# Fitting an antibody to an anti-sigma factor antagonist

The surface this antibody Fv covers is mostly helical, with hydrophobic side chains lying among serines and charged residues. It belongs to our target, an anti-sigma factor antagonist from Spirochaetota.

Target: MEYHIEERKDVIIIYCQERLDINSSWSLEEEVMEKIDKNFKYFVFEFTNTQYISSSGIRVIVSTHNKLKSRGGALYLANPSDSVRVILKLVELEGILNIVDSLETALNAINEKRK

Starting design: VH: QVQLQESGPGLVAPSQSLSITCTVSGFSLKDYAVNWVRQPPGKGLEWLGMIDEEGNTIYNSALKSRLSISKDNSKSQVFLKMNSLHTDDTARYYCARGHFLGMDYWGQGTTVTVSS VL: DIVLTQSPASLSASVGETVTITCRASGNIWGLVAWYQQKQGKSPQLLVYYATRLKDGVPSRFSGSGSGTQYSLKINSLQPDDFGSYYCQHEDFETTFGGGTKLEIK

Computed backbone of the complex, before any changes:
């Protein structure tokens, strides 16, 4: 499975597919780790097309959030659908994760954090 | 009320297969993963595998060749099958509901003894 | 493959004491730790998840902490009902448990 990945300067933007299931979660984690190994520390997961996140997907999101935070970076979740927001609320993560309503908002927040 | 209950054969001969059914209530198998965990007498917990909301499975890699997990959402049942039993497979077997980063509800467990 | 090593393997304590049980991971597990209590003859019960969050209904005298490879479960002011075995657990696609800690009344 391949992700559409965009690199804007020092920010990695990963466009997530309709479902973040076990297999796509494995692939997402591999892509994230490859970029972390190349010393990227700012990521955006773009959820415009994402309607479902499995338990495995939630684990990857949390692991990525914690890994990046420990390195002085950040993960942003952009454009979550109503169904994804319900899932994040059910697992009590809305208050912990950096959730934004647009890619532009995520990029602006990263710019401010770098200053 | 979230509940899980295991039902198994009790006594099984070596080299045979083990089949255990986990019946759940108070939640839908379409919404939660279910894990299988065993505990030999006097010993710790060993994770066997899980089946997720969509029916995908992950197994303990040390046991993978002998395990099969499946489910029937309409019957609210999860099934564990383990082949080629040895006496070391004697244990109490649990099913447990997966919740974010943990197993929040467990069945009572069913004891399986593998003995001639 | 992450290995979880709990210490101590067993512990004797009196009612009213405070105890700490540790779980050391062979690599960084990023706070993805749960803790379980198992009373003799009973099923395990979830106490703490995400390293520090108490499951609903768990008394506040239980607390989880830690980061990186080192995690702890602390039990303040032990009650008679707290004696039993405790397990840490980590979940990455596969799940693994620590070896357990048996907490006995002194």
């Amino acid at each position: 499975m391949e992700y559409h990945i965009e690199e804007r300067k020092d920010v990695i933007i990963i466009y997530c597919q309709e479902r973040l299931d076990i297999n796509s979660s494995w692939s997402l984690e591999e892509e994230v780790m490859e970029k972390i190994d190349k010393n990227f520390k700012y990521f955006v997961f773009e959820f415009t097309n994402t309607q479902y996140i499995s338990s495995s997907g939630i684990r990857v999101i949390v692991s990525t959030h914690n890994k990046l935070k420990s390195r002085g970076g950040a993960l942003y979740l952009a454009n979550p659908s109503d169904s994804v927001r319900v899932i994040l609320k059910l697992v009590e993560l809305e208050g912990i994760l950096n959730i934004v309503d647009s890619l532009e908002t995520a990029l602006n927040a990263i710019n401010e954090k770098r200053k | 009320q979230v509940q899980l209950q295991e039902s198994g054969p009790g006594l099984v001969a070596p080299s045979q297969s083990l089949s255990i059914t986990c019946t759940v209530s108070g939640f839908s198998l379409k919404d939660y993963a279910v894990n299988w965990v065993r505990q030999p007498p006097g010993k710790g917990l060993e994770w066997l595998g899980m089946i997720d909301e969509e029916g995908n499975t992950i197994y303990n890699s040390a046991l993978k060749s002998r395990l099969s997990i499946s489910k029937d959402n309409s019957k609210s049942q999860v099934f564990l099958k383990m082949n080629s039993l040895h006496t070391d497979d004697t244990a109490r077997y649990y099913c447990a509901r997966g919740h974010f980063l943990g197993m929040d509800y467990w069945g009572q467990g069913t004891t399986v003894t593998v003995s001639s | 493959d992450i290995v979880l090593t709990q210490s101590p393997a067993s512990l004797s304590a009196s009612v009213g004491e405070t105890v700490t049980i540790t779980c050391r991971a062979s690599g960084n597990i990023w706070g993805l730790v749960a803790w379980y209590q198992q009373k003799q003859g009973k099923s395990p019960q979830l106490l703490v998840y995400y390293a520090t969050r108490l499951k609903d209904g768990v008394p506040s005298r239980f607390s989880g902490s830690g980061s990186g490879t080192q995690y702890s479960l602390k039990i303040n002011s032990l009650q008679p009902d707290d004696f039993g075995s405790y397990y840490c657990q980590h979940e990455d696609f596969e799940t693994t448990f620590g070896g357990g800690t048996k907490l006995e009344i002194k």

Every structure and effect on binding here is a prediction, presumably reasonable but never measured. Antibody residues are marked VH or VL, and unmarked residues are the target's. Numbering runs sequentially along each chain. Each candidate is made from, and compared with, the baseline: the best design so far.

## Candidate 1

Q: Do VH Glu54 to Ile and VH Phe100 to Arg cost us anything in binding?

A: Yes, predicted binding falls. VH Ile54 cannot keep the salt bridge to Arg19. In CDR-H3, VH Phe100 lies against target Ile58, Val62, Val91 and Leu93; arginine keeps only Val91 of these and pairs with Glu92. That new salt bridge apparently cannot repay the combined losses.

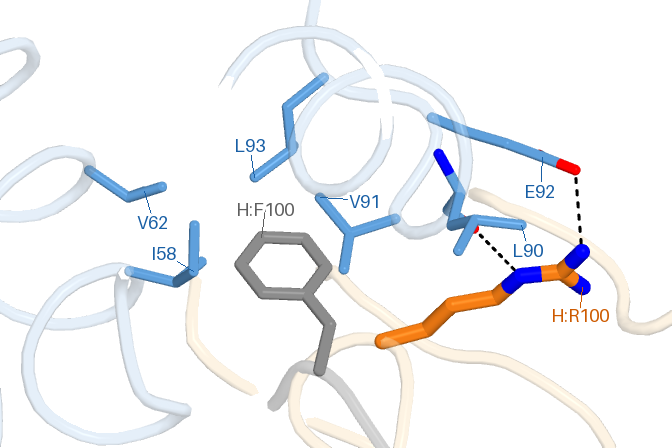
VH Phe100 to Arg near target Val62, Val91 and Glu92, with the old side chain gray, the new orange and the target blue. Here and below, any dashes link polar atoms that lie close in one sampled model; only those that persist from model to model count as bonds in the text.

## Candidate 2

Q: Do VH Glu53 to Asn and VH Asn56 to Leu weaken the interaction?

A: Yes, the predicted interaction weakens greatly. In the baseline's CDR-H2, VH Glu53 hydrogen-bonds to Ser55 and VH Asn56 rests against Ile22. The candidate cannot be placed reliably on the target, and either mutation could be responsible.

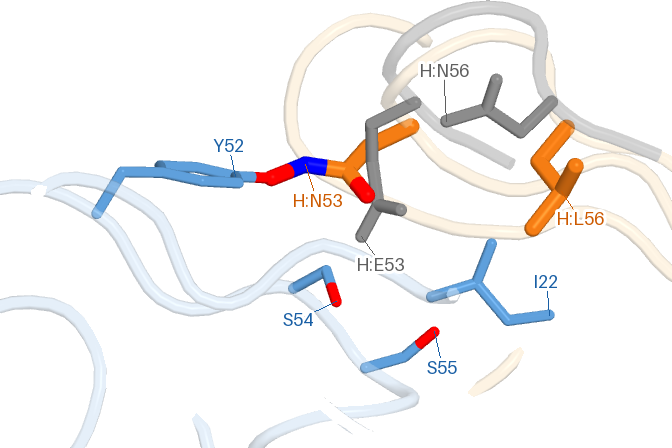
VH Glu53 to Asn and VH Asn56 to Leu, near Ile22 and Ser55.

## Candidate 3

Q: Will VL Leu32 to Ile let the binder engage more strongly?

A: No, we expect it to engage far less strongly. This CDR-L1 leucine touches Val62 and Ser63. Isoleucine is similarly hydrophobic but branches nearer the backbone, which may spoil the fit, though no dependable complex emerges to confirm that.

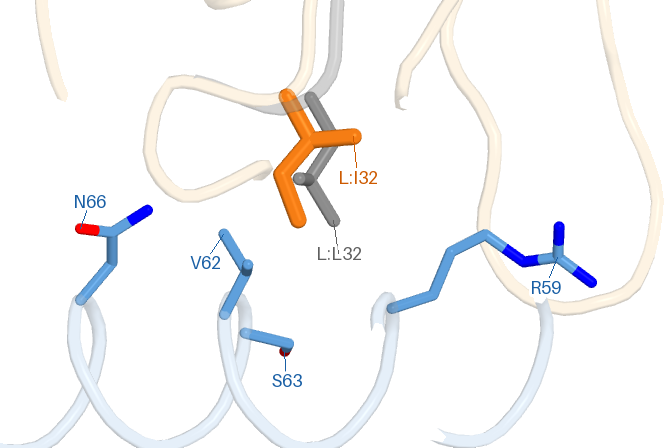
VL Leu32 to Ile beside Val62 and Ser63.

## Candidate 4

Q: Should VL Phe93 to Asn be avoided?

A: Yes, computed binding drops. The CDR-L3 phenylalanine covers Ser25, Trp26, Ser56 and Val60, while asparagine reaches only Trp26, adding a hydrogen bond. Arg59 also switches its salt bridge from VL Glu91 to VL Asp92. The small, neutral amide probably offers too little for the lost packing.

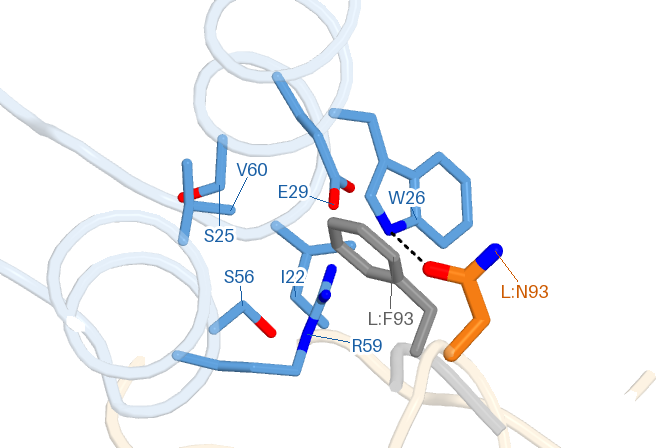
VL Phe93 to Asn among Ser25, Trp26, Ser56 and Val60.

## Candidate 5

Q: Is the variant with VH Glu53 to Ser and VH Phe100 to Glu a stronger binder?

A: No, it is predicted to be much weaker, and its placement is uncertain. Serine may be too short to reach Ser55, and glutamate would bring charge to the hydrophobic patch around Val62 and Val91. We cannot separate the two effects.

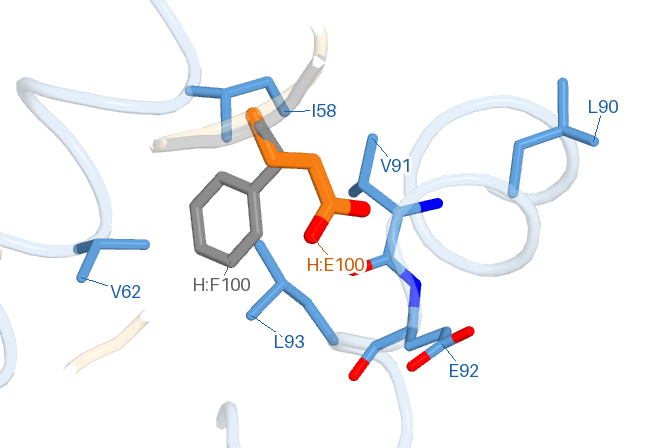
VH Phe100 to Glu, laid onto the baseline's pose near Val62, Val91 and Glu92.

## Candidate 6

Q: Do VH Glu53 to Gln and VH Asn56 to Phe cost us any binding?

A: Yes, much of the modelled binding is lost. Glutamine keeps glutamate's length beside Ser55 but lacks its charge, while phenylalanine adds bulk beside Ile22. Either might disturb the loop's fit; without a trustworthy complex, that remains conjecture.

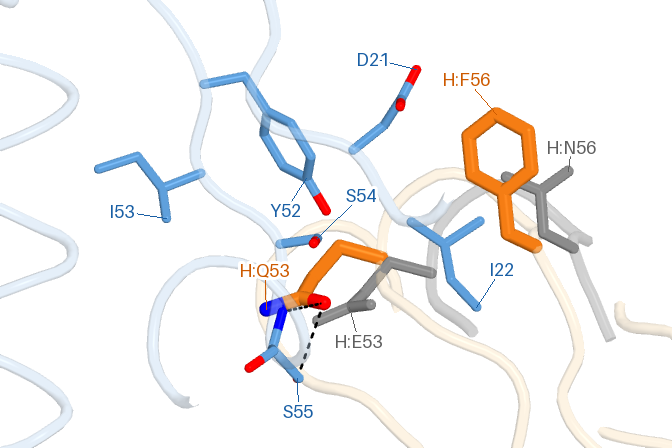
VH Glu53 to Gln and VH Asn56 to Phe, near Ile22, Tyr52 and Ser55.

## Candidate 7

Q: Do VL Leu32 to Trp and VL Phe93 to Glu weaken the interaction?

A: Yes, the prediction is far weaker, with no settled binding arrangement. Tryptophan may crowd Val62 and Ser63. Glutamate removes the ring lying against Trp26 and could be repelled by nearby Glu29.

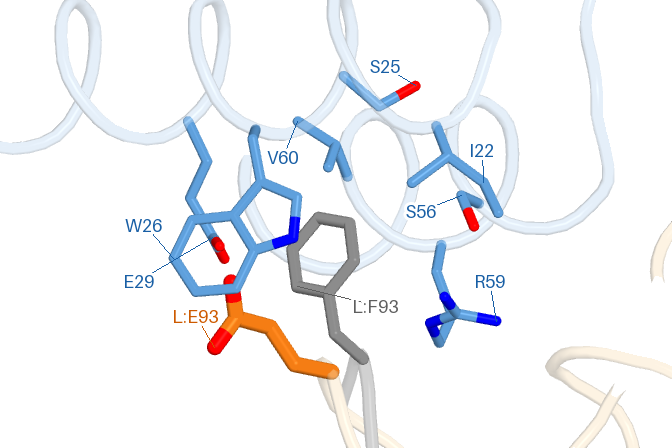
VL Phe93 to Glu, laid onto the baseline's pose near Trp26 and Glu29.

## Candidate 8

Q: Will VL Tyr49 to Asp let the binder engage more strongly?

A: Yes, far more strongly, as computed. This framework tyrosine hydrogen-bonds to Glu92, whereas aspartate makes no consistent target contact. Elsewhere, VH Phe100 gains packing and a backbone hydrogen bond with Arg59, and VL Trp30 reaches Ser63. Removing the ring may let the loops settle differently, but the contacts do not fully explain so large a gain. This becomes the baseline.

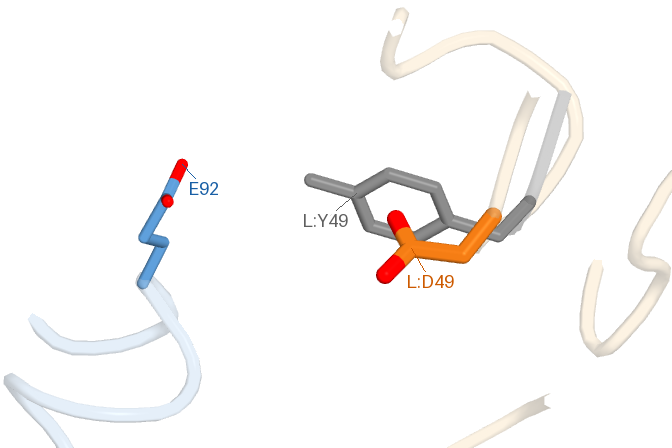
VL Tyr49 to Asp, shown with Glu92.

## Candidate 9

Q: Should the pairing of VH Asp52 to Glu and VL Phe93 to Arg be avoided?

A: Not necessarily; it is predicted to be neutral. VH Glu52 keeps touching Ile22 and adds a hydrogen bond to its backbone, but approaches the like-charged Asp21. VL Arg93 keeps Trp26 and trades the ring's other contacts for salt bridges to Glu29 and Glu30, while nearing the positive Arg59. VH Phe100 and VL Leu32 lose contact with Arg59. Gains and losses seem to cancel, and the baseline stays.

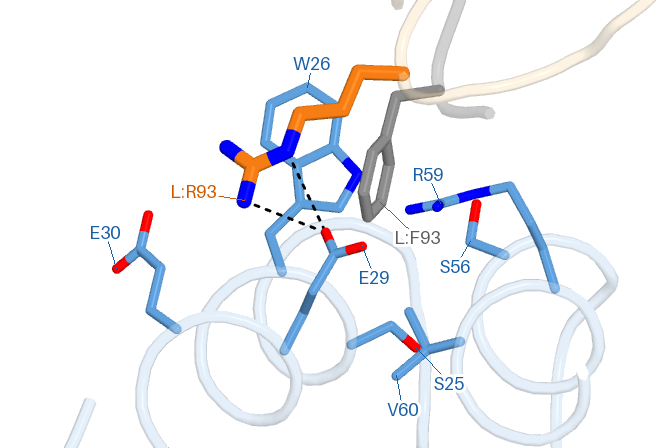
VL Phe93 to Arg among Trp26, Glu29, Glu30 and Arg59.

## Candidate 10

Q: Is the variant with VL Glu91 to Trp and VL Phe93 to Arg a stronger binder?

A: Yes, it is modelled as stronger. VL Trp91 gives up a salt bridge to Arg59 but spreads across Ser55, Ser56 and Arg59. VL Arg93 again pairs with Glu29 and Glu30, and VH Glu53 moves its hydrogen bond from Tyr52 back to Ser55. Comparison with candidate 9 hints that the broad ring helps, though neither mutation is tested alone. Both enter the baseline.

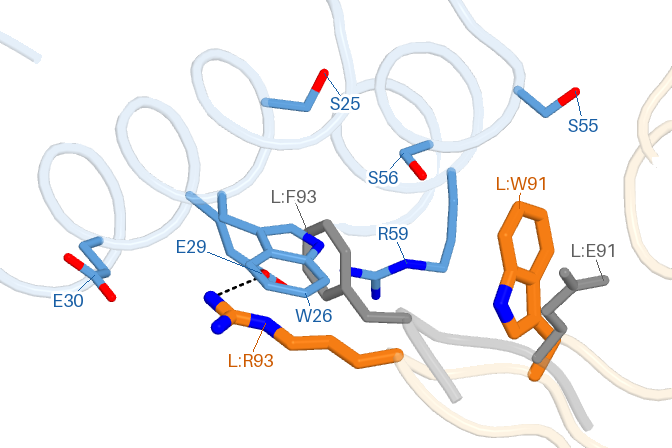
VL Glu91 to Trp and VL Phe93 to Arg, near Glu29, Glu30, Ser56 and Arg59.

## Candidate 11

Q: Does VH Glu53 to Leu cost us anything in binding?

A: Yes, the predicted loss is large. Leucine leans on Tyr52 but cannot replace the hydrogen bond to Ser55. Asparagine, serine and glutamine also fare badly here, albeit alongside other mutations, so glutamate's reach and charge may both matter.

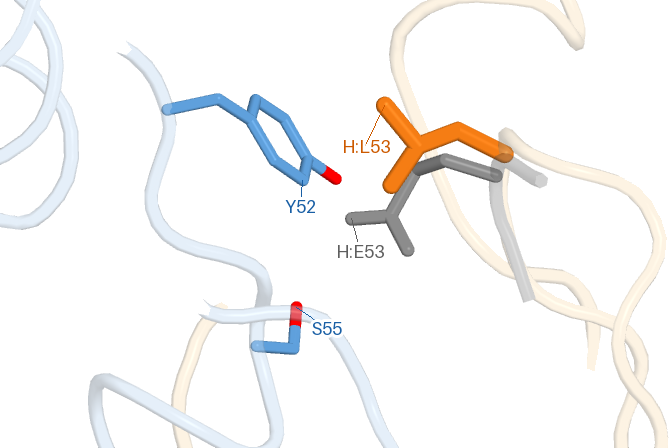
VH Glu53 to Leu beside Tyr52 and Ser55.

## Candidate 12

Q: Do VH Ile58 to Val and VL Arg53 to Ala weaken the interaction?

A: Yes, the computed interaction weakens. The shorter VH Val58 keeps Trp26 but loses Ile22. In CDR-L2, alanine removes the arginine's hydrogen bonds to the backbone of Val91 and Glu92, and VL Asp56 now sits near the like-charged Glu92. Either truncation could account for the drop.

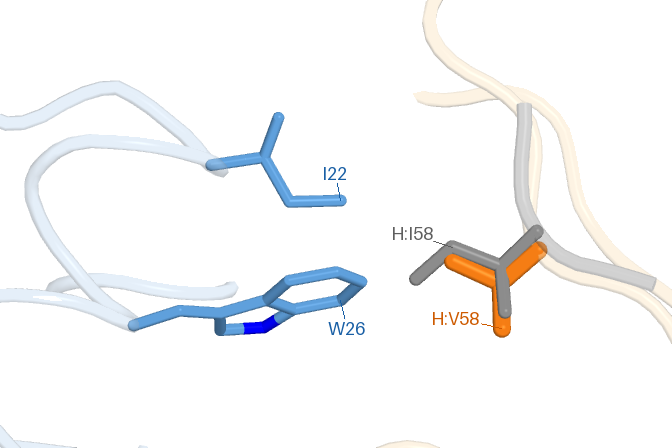
VH Ile58 to Val beside Ile22 and Trp26.

## Candidate 13

Q: Will VH Asp52 to Glu and VH Gly98 to Leu let the binder engage more strongly?

A: Yes, we expect stronger engagement. VH Asp52 only grazes Ile22; glutamate, one carbon longer, hydrogen-bonds to the backbone of Ile22 and Ser56 and the side chains of Ser54 and Ser56. VH Leu98 just brushes Ser55, where glycine has no regular contact. The polar network is a tempting explanation, but leucine could also steady CDR-H3. Both mutations join the baseline.

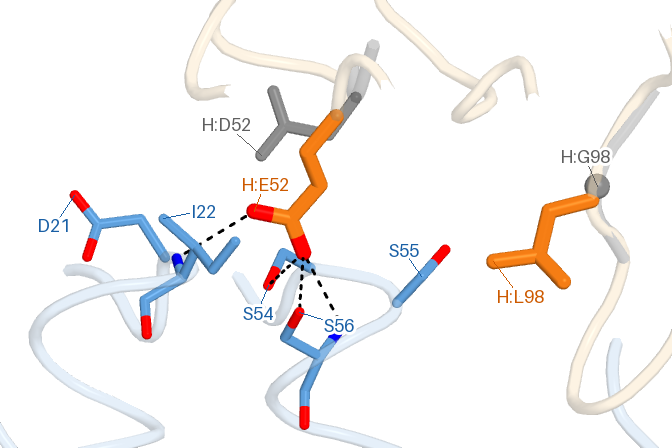
VH Asp52 to Glu and VH Gly98 to Leu, near Ile22, Ser54, Ser55 and Ser56.

## Candidate 14

Q: Should VH His99 to Tyr be avoided?

A: Not necessarily; predicted binding holds about level. Histidine rests on Leu90 and Val91. Tyrosine keeps Val91 and hydrogen-bonds to Glu92 and the Leu90 backbone, perhaps merely replacing bonds to water. The baseline keeps histidine.

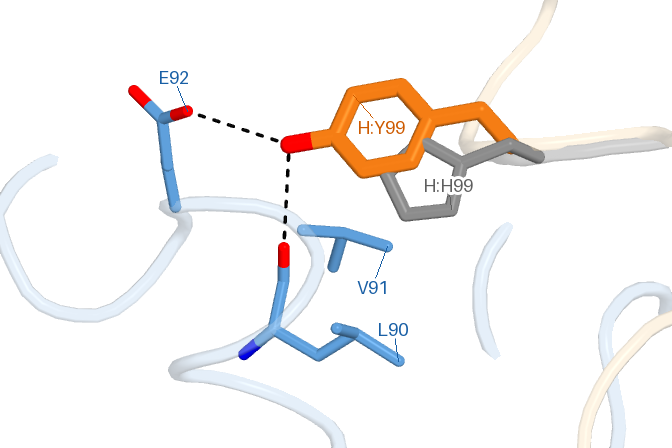
VH His99 to Tyr beside Leu90, Val91 and Glu92.

## Candidate 15

Q: Is the variant with VL Trp30 to Tyr and VL Trp91 to Tyr a stronger binder?

A: No, it is predicted to bind about as well. VL Tyr30 keeps the backbone hydrogen bond with Asn66 and the packing against Asn66 and Lys67, but loses Ser70. VL Tyr91 holds Arg59 and releases Ser55 and Ser56. Smaller aromatic rings seem sufficient, and the baseline is unchanged.

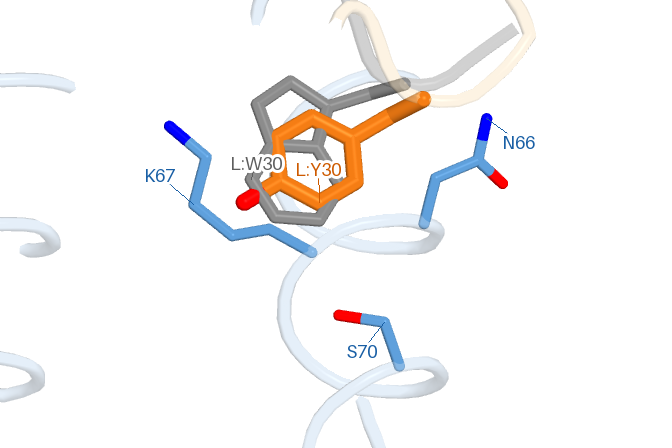
VL Trp30 to Tyr beside Asn66, Lys67 and Ser70.

## What this target wants

The best design is candidate 13, which carries VH Asp52 to Glu, VH Gly98 to Leu, VL Tyr49 to Asp, VL Glu91 to Trp and VL Phe93 to Arg. It is predicted to bind far better than the start, with a confidently modelled interface.

Final design: VH: QVQLQESGPGLVAPSQSLSITCTVSGFSLKDYAVNWVRQPPGKGLEWLGMIEEEGNTIYNSALKSRLSISKDNSKSQVFLKMNSLHTDDTARYYCARLHFLGMDYWGQGTTVTVSS VL: DIVLTQSPASLSASVGETVTITCRASGNIWGLVAWYQQKQGKSPQLLVDYATRLKDGVPSRFSGSGSGTQYSLKINSLQPDDFGSYYCQHWDRETTFGGGTKLEIK

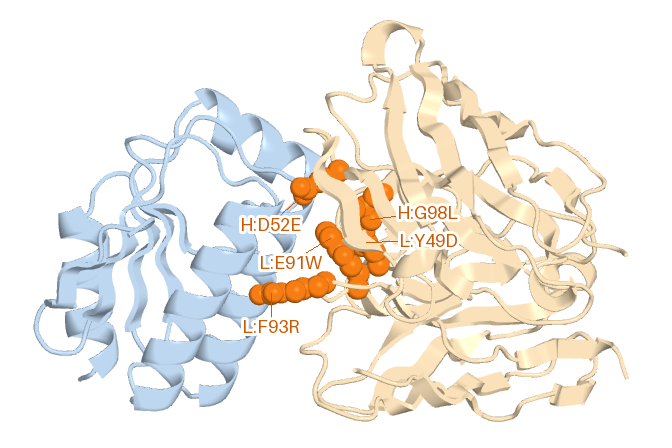
The final complex, with the target pale blue, the binder pale orange and the mutated side chains as orange spheres.

The predictions favor an aromatic ring at VH 100 against target Ile58, Val62, Val91 and Leu93, and glutamates at VH 52 and VH 53 to hydrogen-bond with Ser54 through Ser56. In CDR-L3, they favor an aromatic at VL 91 against Arg59, together with arginine at VL 93 facing Glu29 and Glu30. They also prefer aspartate to tyrosine at VL 49, and leucine at VL 32, where even isoleucine is costly. Tyrosine is tolerated at VH 99, and at VL 30 and VL 91 together.

The predictions argue against replacing VH Glu53 or putting asparagine at VL 93. Less certainly, because the evidence comes from paired mutations, they discourage charge at VH 100, hydrophobic residues at VH 54 or VH 56, and shortening VH Ile58 and VL Arg53.